Side Chains at a Nanobody Interface: Ribosome Hibernation Promoting Factor

The target is the ribosome hibernation promoting factor from Anaeromyxobacter, possibly one domain of it. Proteins of this family help bacteria put idle ribosomes into a dormant state. The binder is a nanobody, a single antibody domain that meets its target mainly through three loops, CDR1, CDR2 and CDR3. Every structure and every change in binding described here is a computer model's prediction; none was observed in an experiment. Residues are numbered in order along each chain as shown.

Target: MQVNITFRHLEPTEALKSHVKGRVEHVQRYIDRPSEAHAVLHVENLDHHAEITVKAGRFLLRGTARSADMYASIDQAADKIERQLKKHKEKLTNHYKSNGTPAPWAPVDVRHDVLDILEHPERPSHRVVKSKKFQARAMSVDEAILQLELLDAKFYVFQNAEDRAVNVVYRRDDGGFGLIEARPS

Starting nanobody: QVQLQESGGGLVQAGGSLRLSCAASGRTSDILAMGWFRQAPGKEREFVAAITSYSDYAKYVDSVKGRFTISRDNSKNTVYLEMNSLKPEDTAVYYCGASERSLYYGLNPSNYDYWGQGTQVTVSS

The nanobody sits against helical surface of the target that mixes basic residues (H19, R23, H26, R29) with acidic ones (D75, D79), with D69 in a nearby loop. In CDR1, the backbone of S29 hydrogen-bonds to H26 and R29, D30 hydrogen-bonds to Y30, and L32 rests on R23 and H26. In CDR2, Y54 covers H19, G22 and R23 and hydrogen-bonds to D75, S55 contacts and hydrogen-bonds to H19, and Y57 lies on H19 and Y71 with a hydrogen bond to D69. In CDR3, S102 meets D75, and Y104 covers A72, D75 and Q76. Each design below changes the working design, the best one so far.

1. The first mutation is T to S at position 52, in CDR2. The threonine only grazes the target's H19. The design is predicted to weaken binding, and the starting nanobody remains the working design. The model does not place the new serine reliably, so its contacts cannot be read. Serine is slightly smaller and less greasy than threonine, which may matter here, but so light a contact explains little.

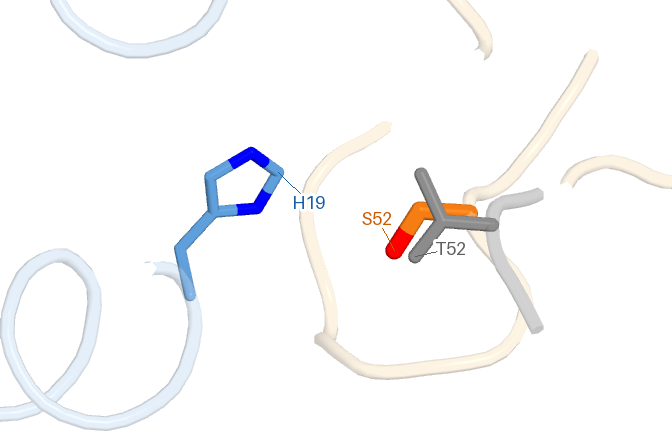
The mutation T to S at position 52, with the old side chain in gray, the new one in orange and the target's H19 in blue. Here and below, any dashes link polar atoms that lie close in one sampled model; the text goes by what most predictions agree on, which may be fewer bonds.

2. Next comes S to L at position 55, also in CDR2, where the serine contacts the target's H19 and hydrogen-bonds to it. Binding is predicted to weaken greatly, so the mutation is dropped. No trustworthy placement emerges for L55. A likely reason is that leucine is bulkier than serine and its side chain cannot form a hydrogen bond.

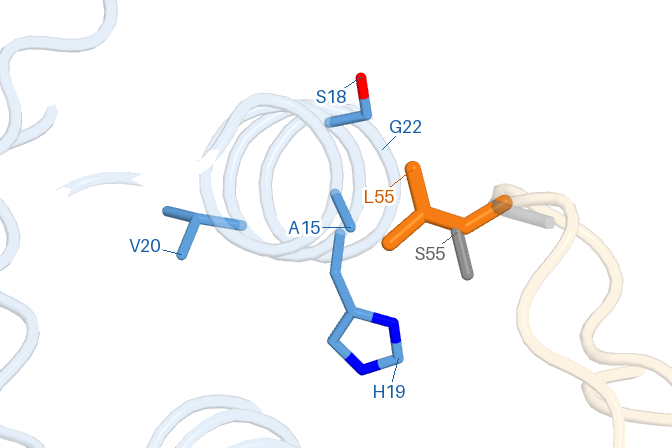
The mutation S to L at position 55, laid onto the earlier design's pose, with target residues A15, S18, H19, V20 and G22.

3. Two CDR3 mutations arrive together: Y to T at position 104 and Y to K at position 105. Y104 covers the target's A72, D75 and Q76, while Y105 skims D79 and R83. The pair is predicted to strengthen binding and becomes the working design. T104 now touches Y71, A72 and D75 and hydrogen-bonds to D75, whereas K105 has no lasting contact. The new hydrogen bond may help, but the two mutations were not separated, so neither can claim the gain.

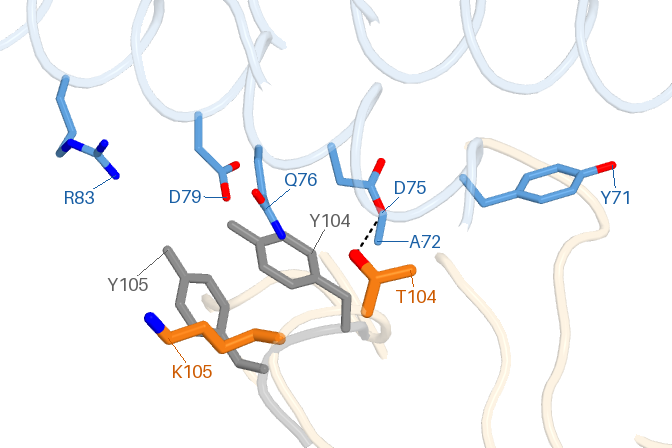
The mutations Y to T at position 104 and Y to K at position 105, with target residues Y71, A72, D75, Q76, D79 and R83.

4. This design combines S to D at position 29, in CDR1, with T to N at position 52. The backbone of S29 hydrogen-bonds to the target's H26 and R29; T52 grazes H19. The model predicts much weaker binding, and the working design stands. Neither new residue is placed with confidence. An acidic side chain near R29 might look favorable on charge alone, so the contacts do not explain the loss, nor show which mutation causes it.

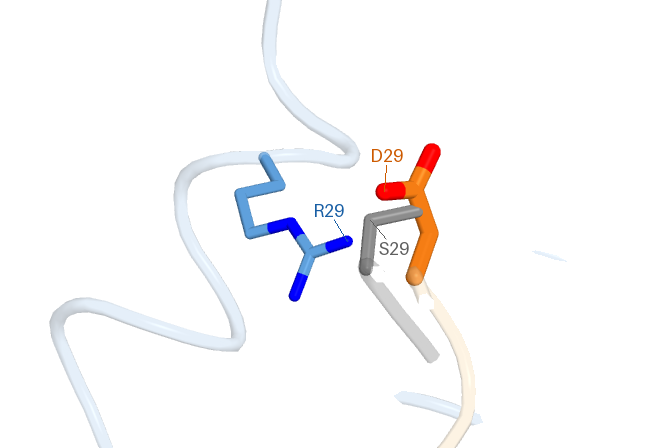
The mutation S to D at position 29, with target residue R29.

5. Position 55 is tested again, this time with S to D. The serine still contacts and hydrogen-bonds to the target's H19. Once more the predicted binding falls steeply, and the serine is kept. The model offers no dependable position for D55. Aspartate, unlike leucine, is polar, but it too is larger than serine, so a shortage of room is one explanation that fits both replacements.

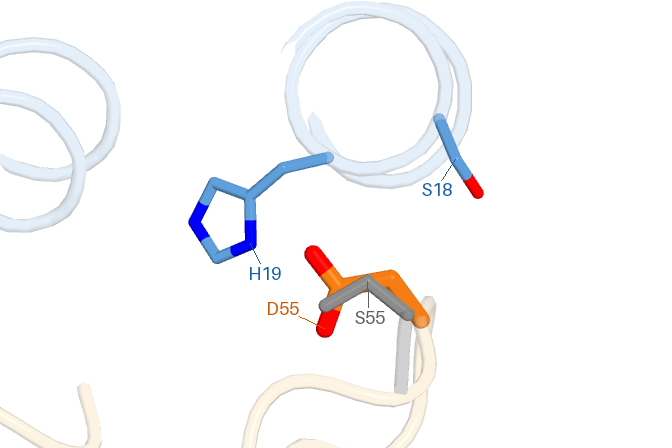
The mutation S to D at position 55, laid onto the earlier design's pose, with target residues S18 and H19.

6. Three CDR3 mutations are made at once: K to E at position 105, G to S at position 106 and N to D at position 108. None of the old residues holds a lasting contact with the target. The design is predicted to weaken binding and is set aside. E105 now lies near the target's D79, while S106 and D108 remain without steady contacts; S102 trades its hydrogen bond to D75 for one to D79. Repulsion between the negative charges of E105 and D79 is a plausible cause, though the trio leaves this unproven.

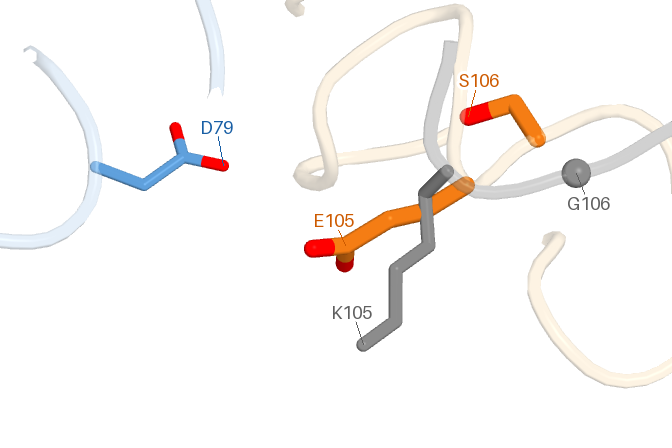
The mutations K to E at position 105 and G to S at position 106, with target residue D79.

7. The next design keeps K to E at position 105 and G to S at position 106 but leaves N108 alone. As before, K105 and G106 have no lasting contact with the target. Binding is again predicted to be weaker, and the working design does not change. E105 sits near D79 as before, and S106 touches nothing steadily. Y54 gains contact with H26, but S102 and T104 lose their hydrogen bonds to D75, and T104 also leaves Y71. The loss therefore does not require the mutation at position 108, and like charges at E105 and D79 remain a likely contributor.

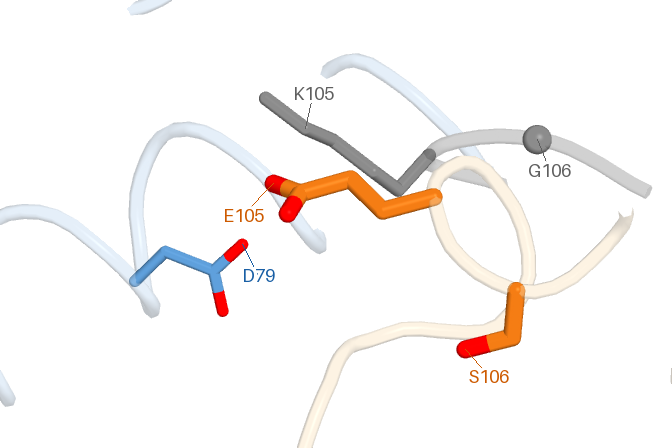
The mutations K to E at position 105 and G to S at position 106, with N108 unchanged and target residue D79 shown.

8. Here L to F at position 32, in CDR1, is paired with T to R at position 52. L32 rests on the target's H26, and T52 grazes H19. The predicted result is a severe weakening, so both mutations are discarded. Neither new side chain has a reliable position. Both are larger than the ones they replace, so crowding is a reasonable suspicion, but the pair cannot be divided.

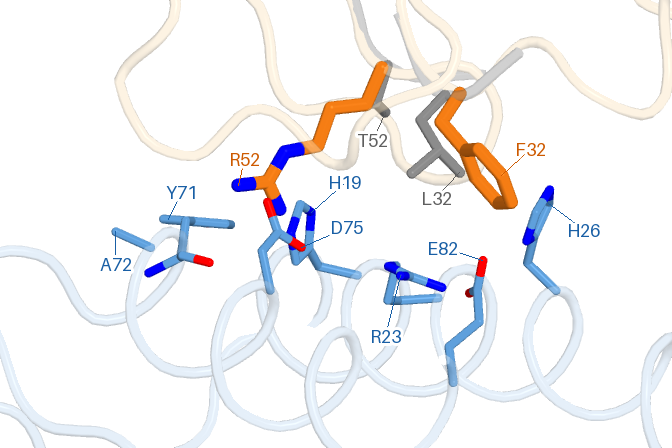
The mutations L to F at position 32 and T to R at position 52, laid onto the earlier design's pose, with target residues H19, R23, H26, Y71, A72, D75 and E82.

9. Position 104 returns from T to Y, its starting residue, together with G to S at position 106 and N to D at position 108; K105 stays. T104 touches the target's Y71, A72 and D75 and hydrogen-bonds to D75, while G106 and N108 lack steady contacts. This design is predicted to strengthen binding, and all three mutations are carried forward. Y104 covers A72, D75, Q76 and D79 and hydrogen-bonds to D79. Elsewhere, Y54 reaches H26, K59 forms a salt bridge with D69, and S102 hydrogen-bonds to R23 instead of D75. Tyrosine's larger, aromatic surface may help, but the credit belongs to the set.

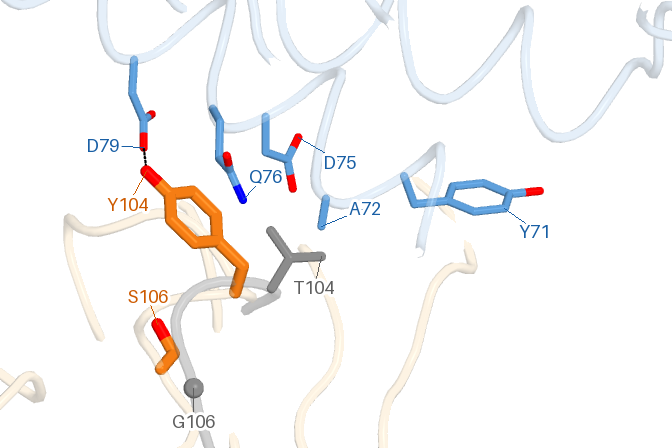
The mutations T to Y at position 104 and G to S at position 106, with target residues Y71, A72, D75, Q76 and D79.

10. Three mutations span the loops: L to D at position 32, Y to R at position 54 and K to Y at position 105. L32 rests on the target's R23 and H26. Y54 covers H19, G22, R23 and H26 and hydrogen-bonds to D75. K105 lies near R83, a like charge. Predicted binding drops sharply, and the working design is retained. None of the three new residues is confidently placed. Arginine at position 54 lacks tyrosine's ring and brings positive charge toward R23, which may contribute, but the loss cannot be assigned to one mutation.

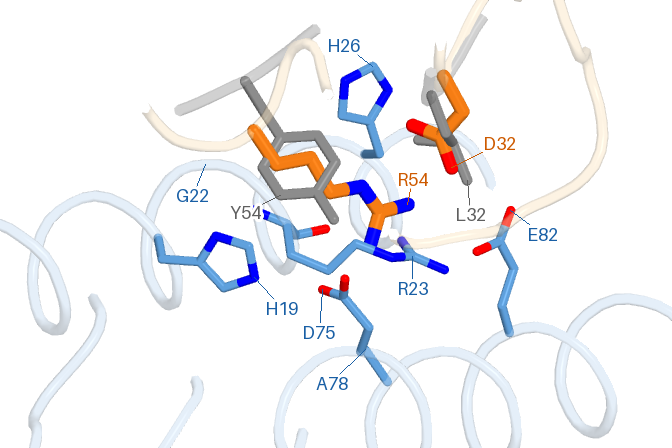
The mutations L to D at position 32 and Y to R at position 54, laid onto the earlier design's pose, with target residues H19, G22, R23, H26, D75, A78 and E82.

11. A single mutation, Y to E at position 54, tests that tyrosine alone. Y54 still covers the target's H19, G22, R23 and H26, with its hydrogen bond to D75. The model predicts far weaker binding, and Y54 stays. E54 has no dependable pose. Glutamate has no aromatic ring and would bring negative charge toward D75, a likely penalty that its possible attraction to R23 does not appear to offset.

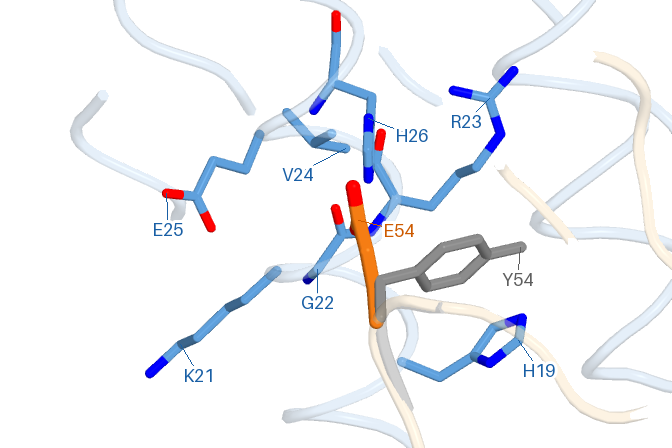
The mutation Y to E at position 54, laid onto the earlier design's pose, with target residues H19, K21, G22, R23, V24, E25 and H26.

12. Now Y to H at position 54 is joined by L to N at position 103, in CDR3. Y54 has the same contacts as before, and L103 grazes the target's D75. Binding is predicted to weaken greatly, and neither mutation is kept. The new contacts cannot be read with confidence. Histidine is aromatic but smaller than tyrosine and lacks its hydroxyl group, which may be part of the problem; the change at position 103 may also share in it.

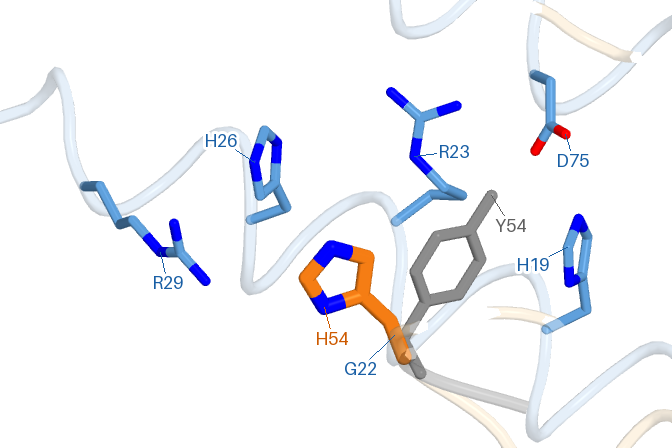
The mutation Y to H at position 54, with target residues H19, G22, R23, H26, R29 and D75.

13. In CDR1, I to E at position 31 replaces a greasy side chain that just brushes the target's H26. The design is predicted to bind much more weakly, so the isoleucine remains. E31 is not placed reliably. Negative charge near a histidine is not an obvious fault, so the visible contacts do not account for the size of the loss.

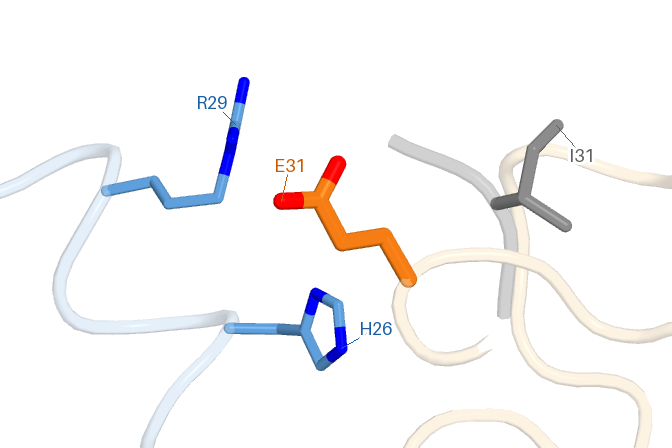
The mutation I to E at position 31, laid onto the earlier design's pose, with target residues H26 and R29.

14. The mutation A to T at position 33 also lies in CDR1, but the alanine has no steady contact with the target. Binding is predicted to strengthen, and the mutation joins the working design. T33 does not touch the target steadily either. Any benefit is presumably indirect, perhaps through the nanobody's own packing, but the contacts do not reveal it.

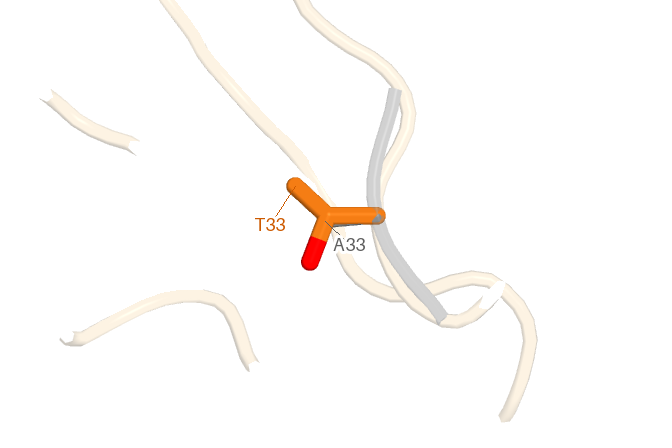
The mutation A to T at position 33, with no target residue close enough to be drawn.

15. Finally, S to R is made at position 102, in CDR3. In the working design, S102 touches the target's D75 and hydrogen-bonds to D79. The mutation is predicted to weaken binding severely and is rejected. R102 receives no trustworthy position. Arginine's positive charge might be expected to suit two aspartates, so its much greater size is the likelier difficulty.

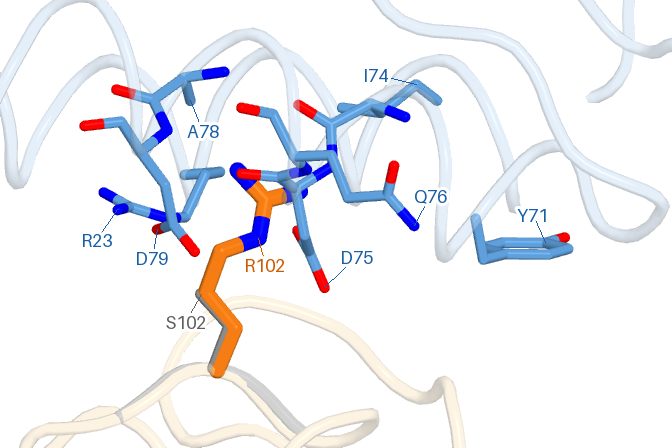
The mutation S to R at position 102, laid onto the earlier design's pose, with target residues R23, Y71, I74, D75, Q76, A78 and D79.

The best design overall is therefore the one completed by A to T at position 33. It differs from the start by that mutation and by K105, S106 and D108, with Y104 back in place, and its predicted binding is far stronger than the starting nanobody's.

Final nanobody: QVQLQESGGGLVQAGGSLRLSCAASGRTSDILTMGWFRQAPGKEREFVAAITSYSDYAKYVDSVKGRFTISRDNSKNTVYLEMNSLKPEDTAVYYCGASERSLYKSLDPSNYDYWGQGTQVTVSS

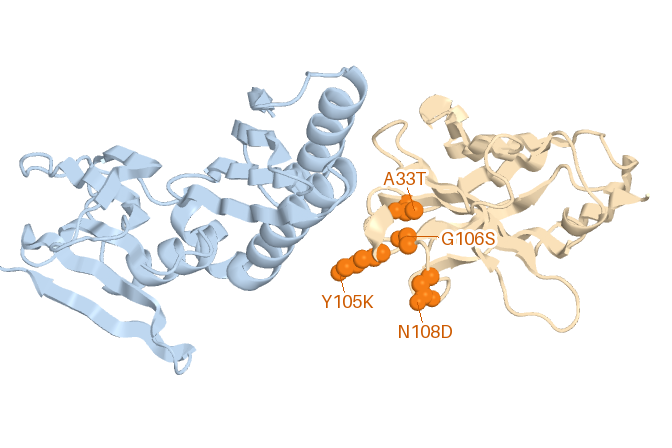
The whole final complex, with the target in pale blue, the nanobody in pale orange and the side chains that differ from the start as orange spheres.

What does this target want from a binder? The predictions favor an aromatic residue with a hydroxyl group at position 54, where tyrosine spans H19, G22, R23 and H26 and reaches D75; glutamate alone fails there, and arginine and histidine fail in combinations. Position 55 favors small, polar serine against H19, and larger leucine and aspartate are both poorly predicted. Position 102 likewise favors serine beside D75 and D79 over bulky arginine.

At position 104, tyrosine suits A72, D75, Q76 and D79, although threonine also appeared in an improved design. Y57 and K59 complete the CDR2 contacts, with K59 pairing its charge with D69, but neither was varied. In CDR1, the backbone of S29 serves H26 and R29, and greasy side chains are favored at positions 31 and 32, with the evidence at 32 coming only from combinations.

Near D79, negative charge at position 105 is best avoided, while lysine is tolerated there. Threonine at position 52 is worth keeping even though it barely meets H19. Position 33 adds a last lesson: a residue that never touches the target can still change the predicted binding, so contacts alone are an incomplete guide.